# Reading a nanobody interface on a chagasin domain

A tryptophan sits beside a proline in a loop of our target, a bacterial proteinase inhibitor I42 chagasin domain-containing protein. Together with several strands and a short helix, that loop forms the site for a ranked series of nanobody variants. Every verdict on binding comes from computation on a predicted structure, and nothing is measured.

Target sequence: MLRRAIFLALLLAPPAQAAETLRLNPGASTTLRLKENLSTGYSWRLDTAASESLDRVAVSDGGHKRGAEMPGAPGEHVWIIKGVAPGAATIAFAYQRPWEPAPVETRRVEVVVAPR

Starting nanobody: DVQLVESGGGLVQPGGSLRLSCAASGFTSSYYFMGWFRQAPGKEREFIGGIRVSSGHTYYAVSVKGRFTISRDNSKNTLYLQMNSLRPEDTAVYYCAAIYWVGGGSGHTFDYWGQGTLVTVSS

Structure prediction before any mutation:
Amino acid sequence: MLRRAIFLALLLAPPAQAAETLRLNPGASTTLRLKENLSTGYSWRLDTAASESLDRVAVSDGGHKRGAEMPGAPGEHVWIIKGVAPGAATIAFAYQRPWEPAPVETRRVEVVVAPR
Amino acid sequence: DVQLVESGGGLVQPGGSLRLSCAASGFTSSYYFMGWFRQAPGKEREFIGGIRVSSGHTYYAVSVKGRFTISRDNSKNTLYLQMNSLRPEDTAVYYCAAIYWVGGGSGHTFDYWGQGTLVTVSS
Repeated sequence: MLRRAIFLALLLAPPAQAAETLRLNPGASTTLRLKENLSTGYSWRLDTAASESLDRVAVSDGGHKRGAEMPGAPGEHVWIIKGVAPGAATIAFAYQRPWEPAPVETRRVEVVVAPR
Repeated sequence: DVQLVESGGGLVQPGGSLRLSCAASGFTSSYYFMGWFRQAPGKEREFIGGIRVSSGHTYYAVSVKGRFTISRDNSKNTLYLQMNSLRPEDTAVYYCAAIYWVGGGSGHTFDYWGQGTLVTVSS
């Protein structure tokens, strides 16, 4: 009598995308630059709903910095990230147009704020 | 709190012009987007155009490009929609809306809305 062979297709989870990790002392700041082209209507936005433990950090919008001095040229969105309280945070960003329902790209950054 | 108050709606003949205003207050930073939406009876709400306040970039829906112009008076914190060459299909309630770029909202829905102003284009 043949055994029931349950071929469970082992769906190998894709390897976790390596998240960018920033390490900060409390009170220290760093900058994160994300490429964007404002002429398209897309820009990087902080996604607080997809973020975790944002009380550990302070995230400030440093604005758009142009690359080339040409109309329509791409640039960078500058984010200022400050360590506030010891612990880990995940900061999620979305590249989107505010009038469209979904982003076209997302980015996660992990931040570890050191003990004093 | 953010408050948005539209004004300037009314009845206008086809081919005419109308200027809508949106007075904004209560923003705590300049990192926000303001926009205009409209909703005709029985239709879904439609994005018309908007401005990224910090950079001044403006954007328009294809349906209104070339006929509608968005501008903003920073000193009065007021967004304008100049509507030219109006057509009966432009009849709708027009809404001013805003979203912070840092903090607050989801990435797919404007967080702040005015009550709307009615524009009727009819002979």

Numbering runs sequentially along each chain and follows no antibody scheme. At the start, the binder's Phe33 and Phe110 meet that loop pair, target Pro98 and Trp99. CDR2 lies against target Leu38 in the helix, and CDR3 follows the strand from target Ser43 to Leu46. All changes are in the binder, and each mutant is built from and compared with the best design so far.

## CDR1, CDR2 and their neighbours

The first mutant combines Phe33→Asn in CDR1 with Ser106→Thr in CDR3 and ranks far lower than the start. Phe33 normally rests against target Pro98 and Trp99, while the backbone of Ser106 hydrogen-bonds to target Arg45. Trading a ring for a small polar group is a plausible cost, but the mutant cannot be placed reliably and the two changes cannot be separated.

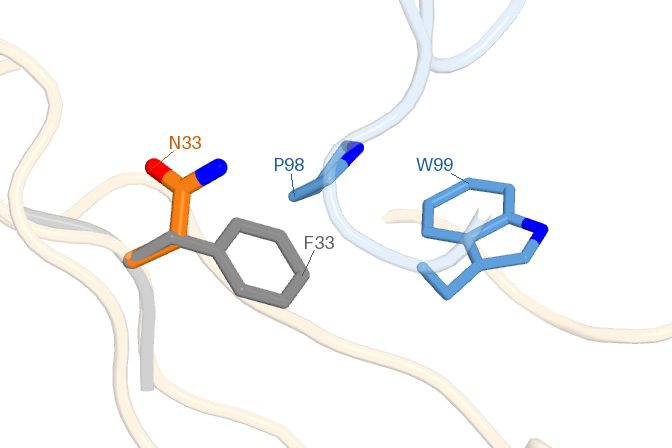
Phe33→Asn beside target Pro98 and Trp99, with the old side chain gray, the new one orange and target residues blue. Dashes in these pictures mark polar contacts in a single prediction; some don't hold up in repeat predictions, and the text doesn't count them.

His57→Ala, alone in CDR2, is predicted to be deleterious. The histidine leans on target Leu38, and alanine is probably too short to cover that greasy side chain, although the mutant's binding mode is uncertain.

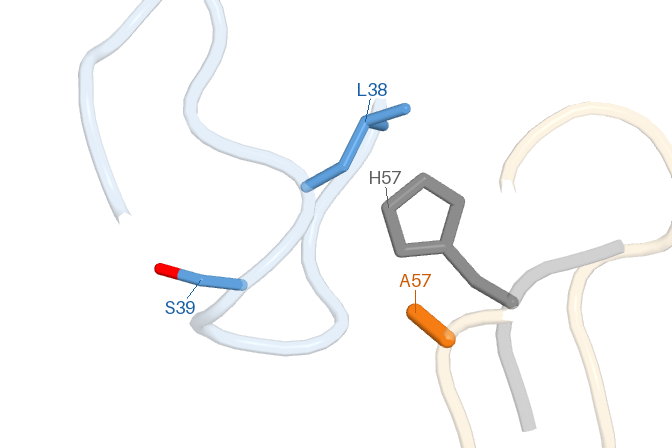
His57→Ala near target Leu38 and Ser39.

Arg52→Thr in CDR2 with Val102→Thr in CDR3 scores below the start. Arg52 touches target Leu38 and hydrogen-bonds to Ser43, while Val102 meets target Asp61 and Trp79. Threonine shortens the first side chain and makes the second more polar. Either could matter, and there is no dependable model to decide between them.

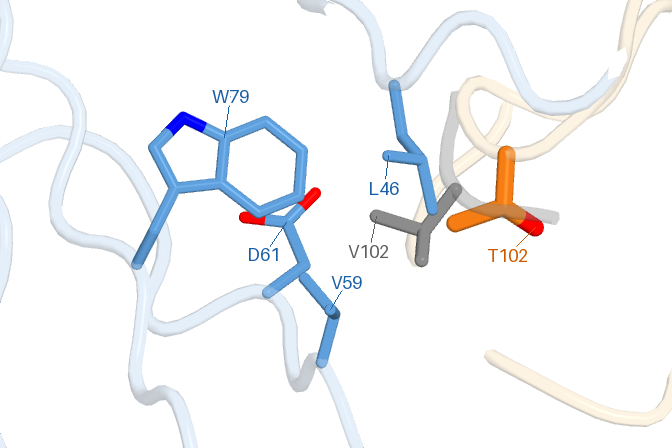
Val102→Thr among target Leu46, Val59, Asp61 and Trp79.

Phe33→Tyr is predicted to be neutral. The new ring still lies against target Pro98 and Trp99, suggesting that there is room for a hydroxyl. Elsewhere, binder His57 gains target Ser39, while binder Tyr31 and Ile99 lose target Asp61 and Arg45, respectively. Phenylalanine stays.

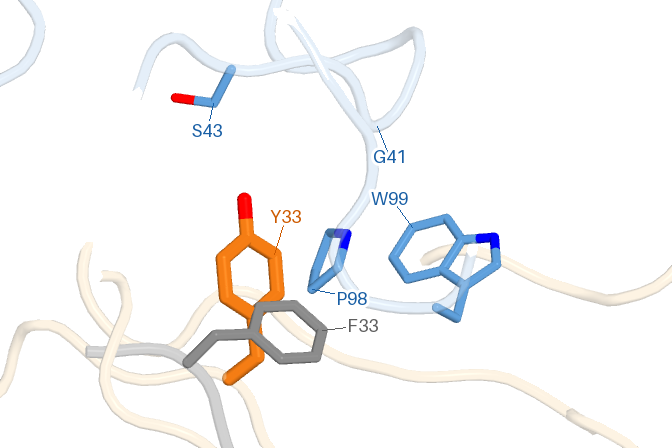
Phe33→Tyr with target Gly41, Ser43, Pro98 and Trp99.

With Val102→Tyr, the design ranks about level with the start, and the change is not kept. Tyrosine retains valine's contact with target Asp61 but gives up Trp79, and binder Ile99 and Trp101 each lose some packing. The extra bulk seems to be tolerated without adding anything.

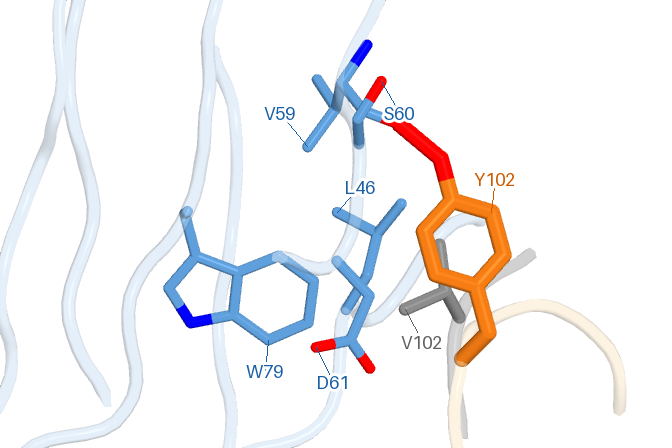
Val102→Tyr near target Leu46, Asp61 and Trp79.

Pairing Tyr59→Ile in CDR2 with Ile99→Val in CDR3 gives a mutant that scores far below the start. Binder Tyr59 hydrogen-bonds to the backbone of target Leu38 and touches Gly41 and Trp99, while binder Ile99 contacts target Arg45. Isoleucine has neither tyrosine's ring nor its hydroxyl, which may explain the drop, but the new contacts are uncertain and the valine may contribute.

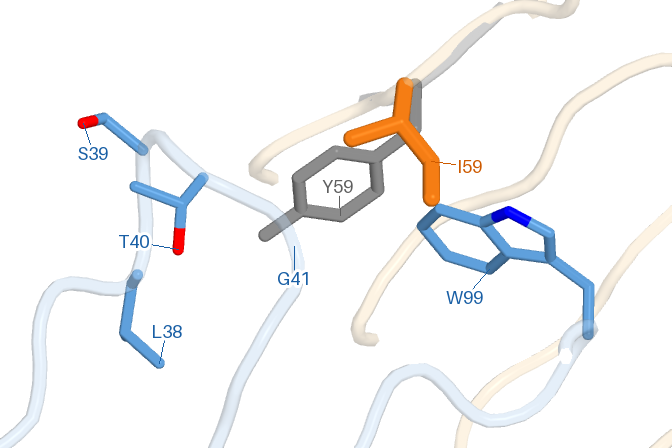
Tyr59→Ile laid onto the earlier design's pose, near target Leu38, Gly41 and Trp99.

## CDR3 and the rings facing the target loop

Gly103→Met in CDR3 ranks higher than the start. Glycine only grazes target Leu46, whereas methionine reaches target Trp79, and its flexible, nonpolar chain probably suits that aromatic surface. Next door, binder Val102 gains a backbone-to-backbone hydrogen bond with target Leu46 and a contact with His77, although some packing is lost elsewhere. This mutant becomes the best design so far.

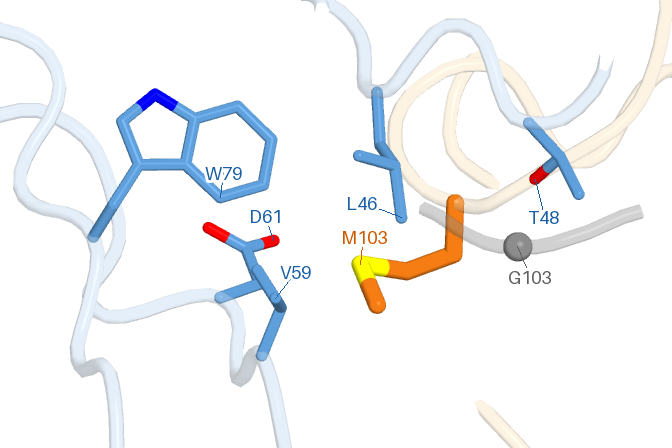
Gly103→Met among target Leu46, Thr48, Val59, Asp61 and Trp79.

Phe33→Ala together with Trp101→Arg in CDR3 is predicted to be strongly deleterious. Binder Trp101 hydrogen-bonds to target Ser43 and spreads across Arg45, Gln96, Arg97 and Pro98. The mutant removes two rings from around target Pro98 and may put a positive charge near those arginines. These are inferences from the old contacts, since no convincing new complex emerges.

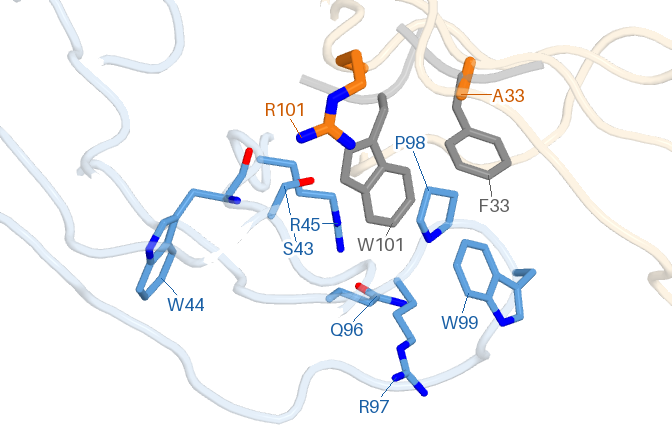
Trp101→Arg and Phe33→Ala laid onto the earlier design's pose, near target Arg45, Arg97, Pro98 and Trp99.

A mutant carrying Phe33→Trp and the CDR3 change Gly105→Arg ranks far lower. The larger ring keeps target Pro98 and Trp99 and adds Gly41, but Arg105 finds no stable partner where glycine's backbone bonds to target Arg45. Binder Arg52 and Tyr59 also lose their hydrogen bonds to target Ser43 and Leu38. Tryptophan may crowd CDR2, or the new arginine may be repelled by target Arg45.

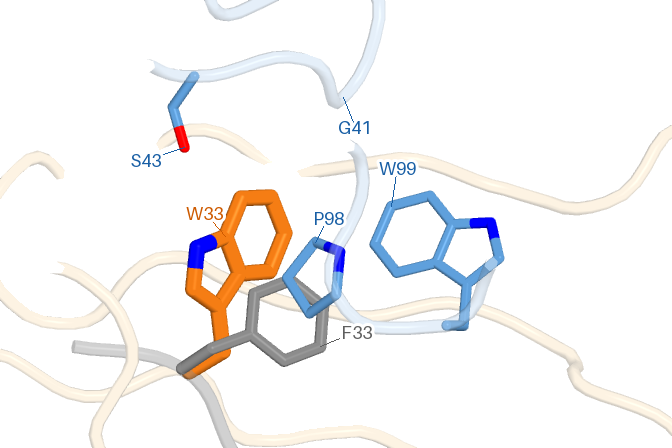
Phe33→Trp with target Gly41, Ser43, Pro98 and Trp99.

Tyr32→Asn in CDR1 plus Phe110→Gln in CDR3 scores far below the best design so far. Phe110 helps cover target Pro98 and Trp99, a job that polar glutamine probably does poorly. Tyr32 has no lasting target contact but could support the binder's own loops. The mutant's placement is too uncertain to say more.

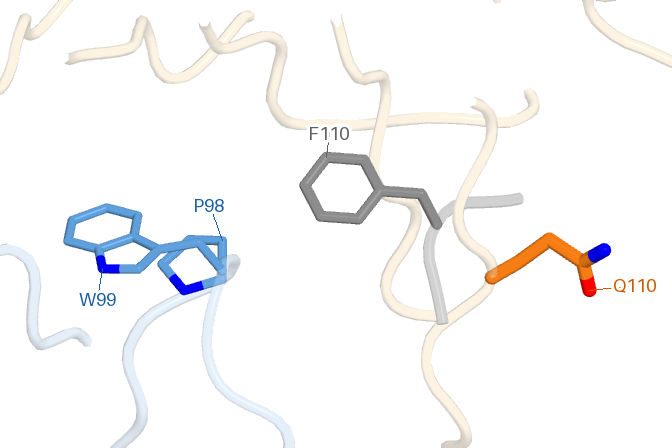
Phe110→Gln beside target Pro98 and Trp99.

Within CDR3, the combination of Val102→Pro and Gly104→Arg is predicted to be highly deleterious. Val102 pairs its backbone with target Leu46, and Gly104 skims target Arg45, Leu46 and Thr48. Proline lacks an amide hydrogen and could disrupt the pairing, while arginine adds bulk and charge. No trustworthy structure is available to check either idea.

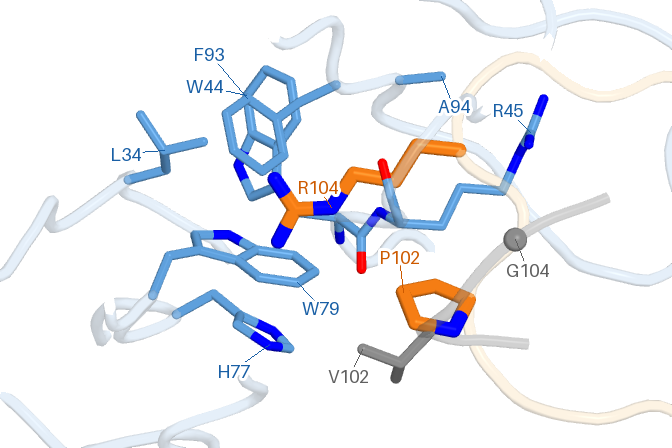
Val102→Pro and Gly104→Arg laid onto the earlier design's pose, with target Trp44, Arg45, His77 and Trp79.

## From the target helix to the loop

Arg52→Trp with Gly105→Thr scores above the best design so far. Tryptophan gives up arginine's hydrogen bond to target Ser43, but bonds to the backbone of Leu38 and lies across Leu38, Ser43 and Pro98. Binder Tyr59 switches its hydrogen bond from target Leu38 to Arg97. Thr105 merely brushes target Arg45, without glycine's backbone bond, so the broad ring is the likelier contributor, though neither change is tested alone. Both are carried forward.

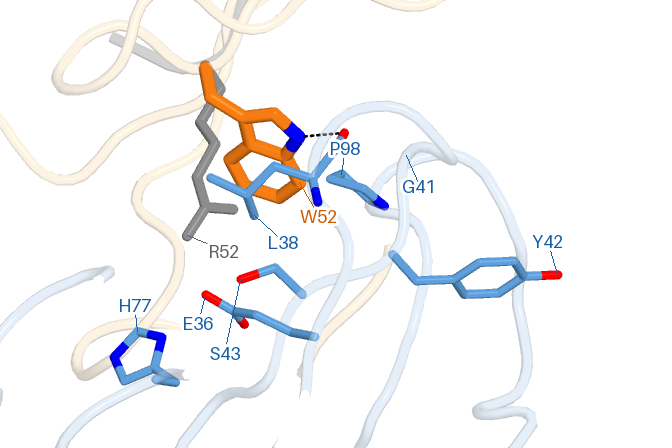
Arg52→Trp near target Leu38, Gly41, Ser43 and Pro98.

Combining Phe33→Ile with Ile99→Arg makes the design rank far lower. Ile33 keeps target Pro98 but no longer reaches Trp99. Binder Arg99 gains a hydrogen bond to the backbone of target Pro98, which its predecessor hardly contacts, while binder Trp52 loses its bond to target Leu38. The new bond apparently cannot offset the missing ring, the added charge or the shifts nearby.

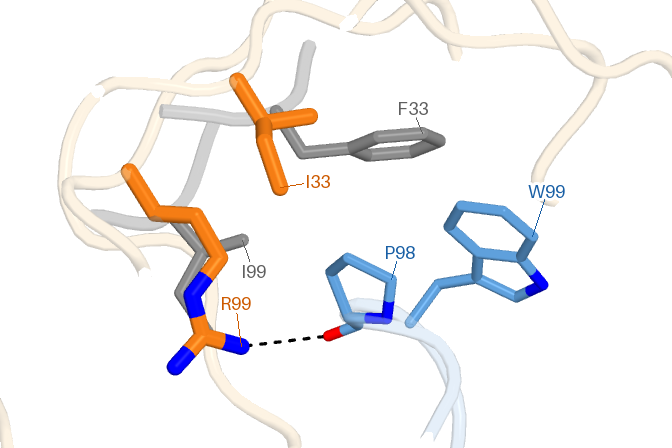
Phe33→Ile and Ile99→Arg beside target Pro98 and Trp99.

Val102→Gly and His108→Gly, both in CDR3, are together predicted to be beneficial. Position 102 sheds its contacts with target Asp61, His77 and Trp79 but keeps its backbone bond to Leu46. Where His108 rests against target Glu100 and Pro101, Gly108 forms backbone-to-backbone hydrogen bonds with target Pro98 and Glu100. Glycine's small size and flexibility may let the main chain settle closer. The pair joins the best design so far.

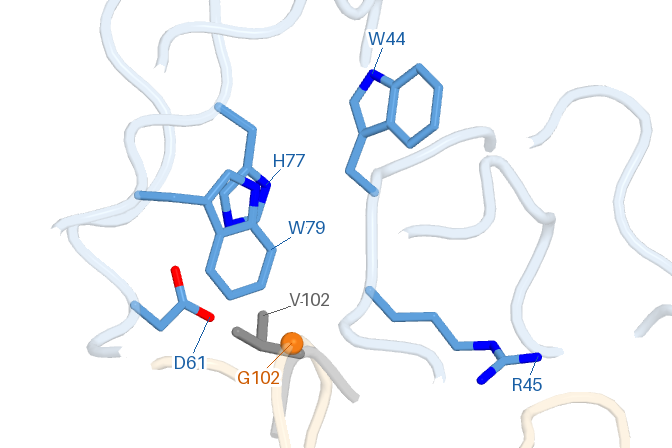
Val102→Gly with target Trp44, Arg45, Asp61, His77 and Trp79.

## Along the target strands

The mutant with Trp52→Leu and Met103→Tyr scores far below that design. Leucine makes only glancing contact with target Leu38, losing tryptophan's hydrogen bond and broad coverage. Met103 by now nestles among target Leu46, Val59, Ser60, Asp61 and Trp79, of which tyrosine keeps only Leu46. One side chain seems too small for its place and the other too rigid.

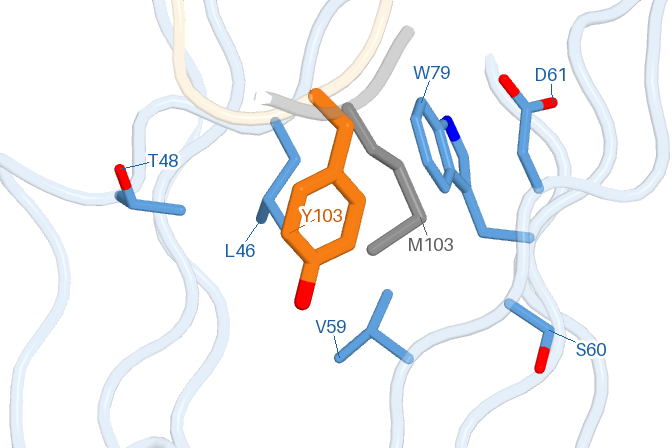
Met103→Tyr among target Leu46, Val59, Ser60, Asp61 and Trp79.

Trp101→His with Thr109→Lys, also in CDR3, ranks lower. Histidine touches the same target residues as tryptophan, Ser43, Arg45, Gln96 and Pro98, but trades a bond to the backbone of Trp44 for one to Gln96. Position 109 stays at the fringe of target Pro98. Binder Thr105 and Ser106 lose their backbone bonds to target Arg45, so the smaller ring or the new charge may be shifting CDR3.

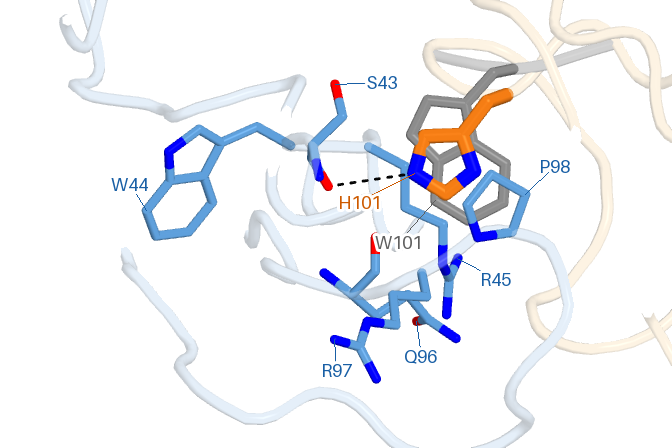
Trp101→His with target Ser43, Trp44, Arg45, Gln96 and Pro98.

Gly102→Tyr alongside Met103→Tyr is predicted to be deleterious. Position 102 loses its backbone pairing with target Leu46, and Tyr103 exchanges methionine's packing for a hydrogen bond to the backbone of target Asp61. Tyrosine at 102 is neutral in the starting design, which casts suspicion on position 103, but the surrounding loop now differs.

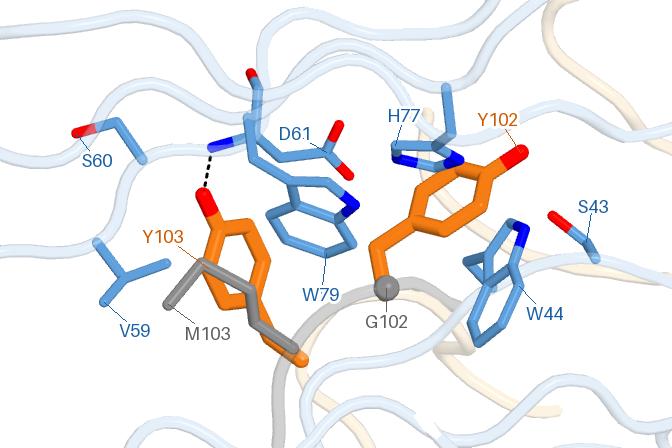
Gly102→Tyr and Met103→Tyr near target Val59, Asp61, His77 and Trp79.

Ser106→Phe with Gly107→Lys in CDR3 scores about the same as the best design so far. Phenylalanine replaces serine's backbone bond to target Arg45 with packing against Arg45, Gln96, Pro98 and Pro101. Lys107 has no consistent partner where glycine makes light contact, and binder Thr105 loses its hold on target Arg45. Gains and losses appear to cancel, and neither change is kept.

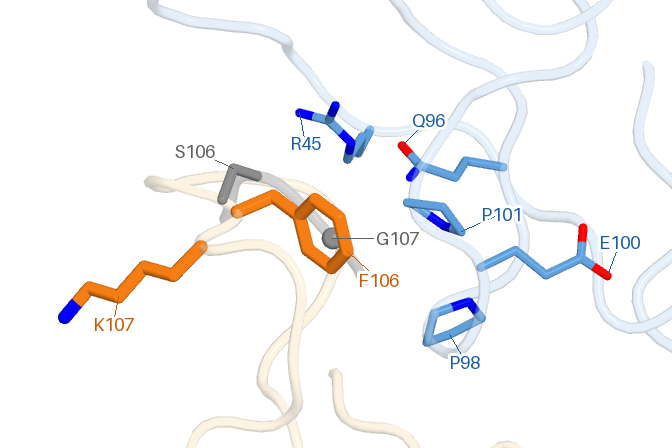
Ser106→Phe and Gly107→Lys with target Arg45, Gln96, Pro98, Glu100 and Pro101.

## The whole interface

The best design overall carries Arg52→Trp, Val102→Gly, Gly103→Met, Gly105→Thr and His108→Gly. It ranks far higher than the start, and its interface is predicted with confidence.

Final nanobody: DVQLVESGGGLVQPGGSLRLSCAASGFTSSYYFMGWFRQAPGKEREFIGGIWVSSGHTYYAVSVKGRFTISRDNSKNTLYLQMNSLRPEDTAVYYCAAIYWGMGTSGGTFDYWGQGTLVTVSS

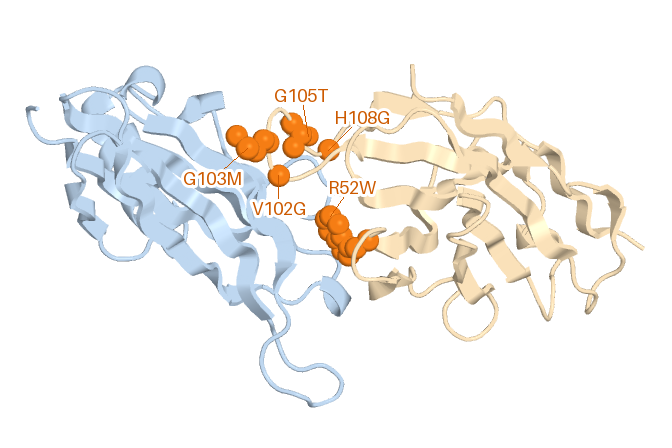
The final complex, with the target pale blue, the binder pale orange and side chains that differ from the start as orange spheres.

Against this target, the predictions favor aromatic cover for Pro98 and Trp99. Binder Phe33 and Phe110 meet both, while Tyr59 and the framework's Phe37 and Phe47 add to the cover on target Trp99. Tyrosine serves about as well at position 33, whereas every other replacement there, always paired with a second change, ranks far lower. Around target Leu38, the preferred CDR2 has tryptophan at 52 and histidine at 57.

In CDR3, the predictions favor tryptophan at 101 to bridge strand and loop, and a flexible, nonpolar methionine at 103 for the patch around target Leu46 and Trp79. Binder positions 102, 105, 106 and 108 work largely through backbone hydrogen bonds, and small residues suit them, though bulk is sometimes tolerated. The changes to avoid appear to be stripping the rings that face the target's loop and helix, putting proline at 102 or tyrosine at 103, and adding positive charge to CDR3 near target Arg45. Most of those cautions rest on paired changes, so they are less certain for any one residue.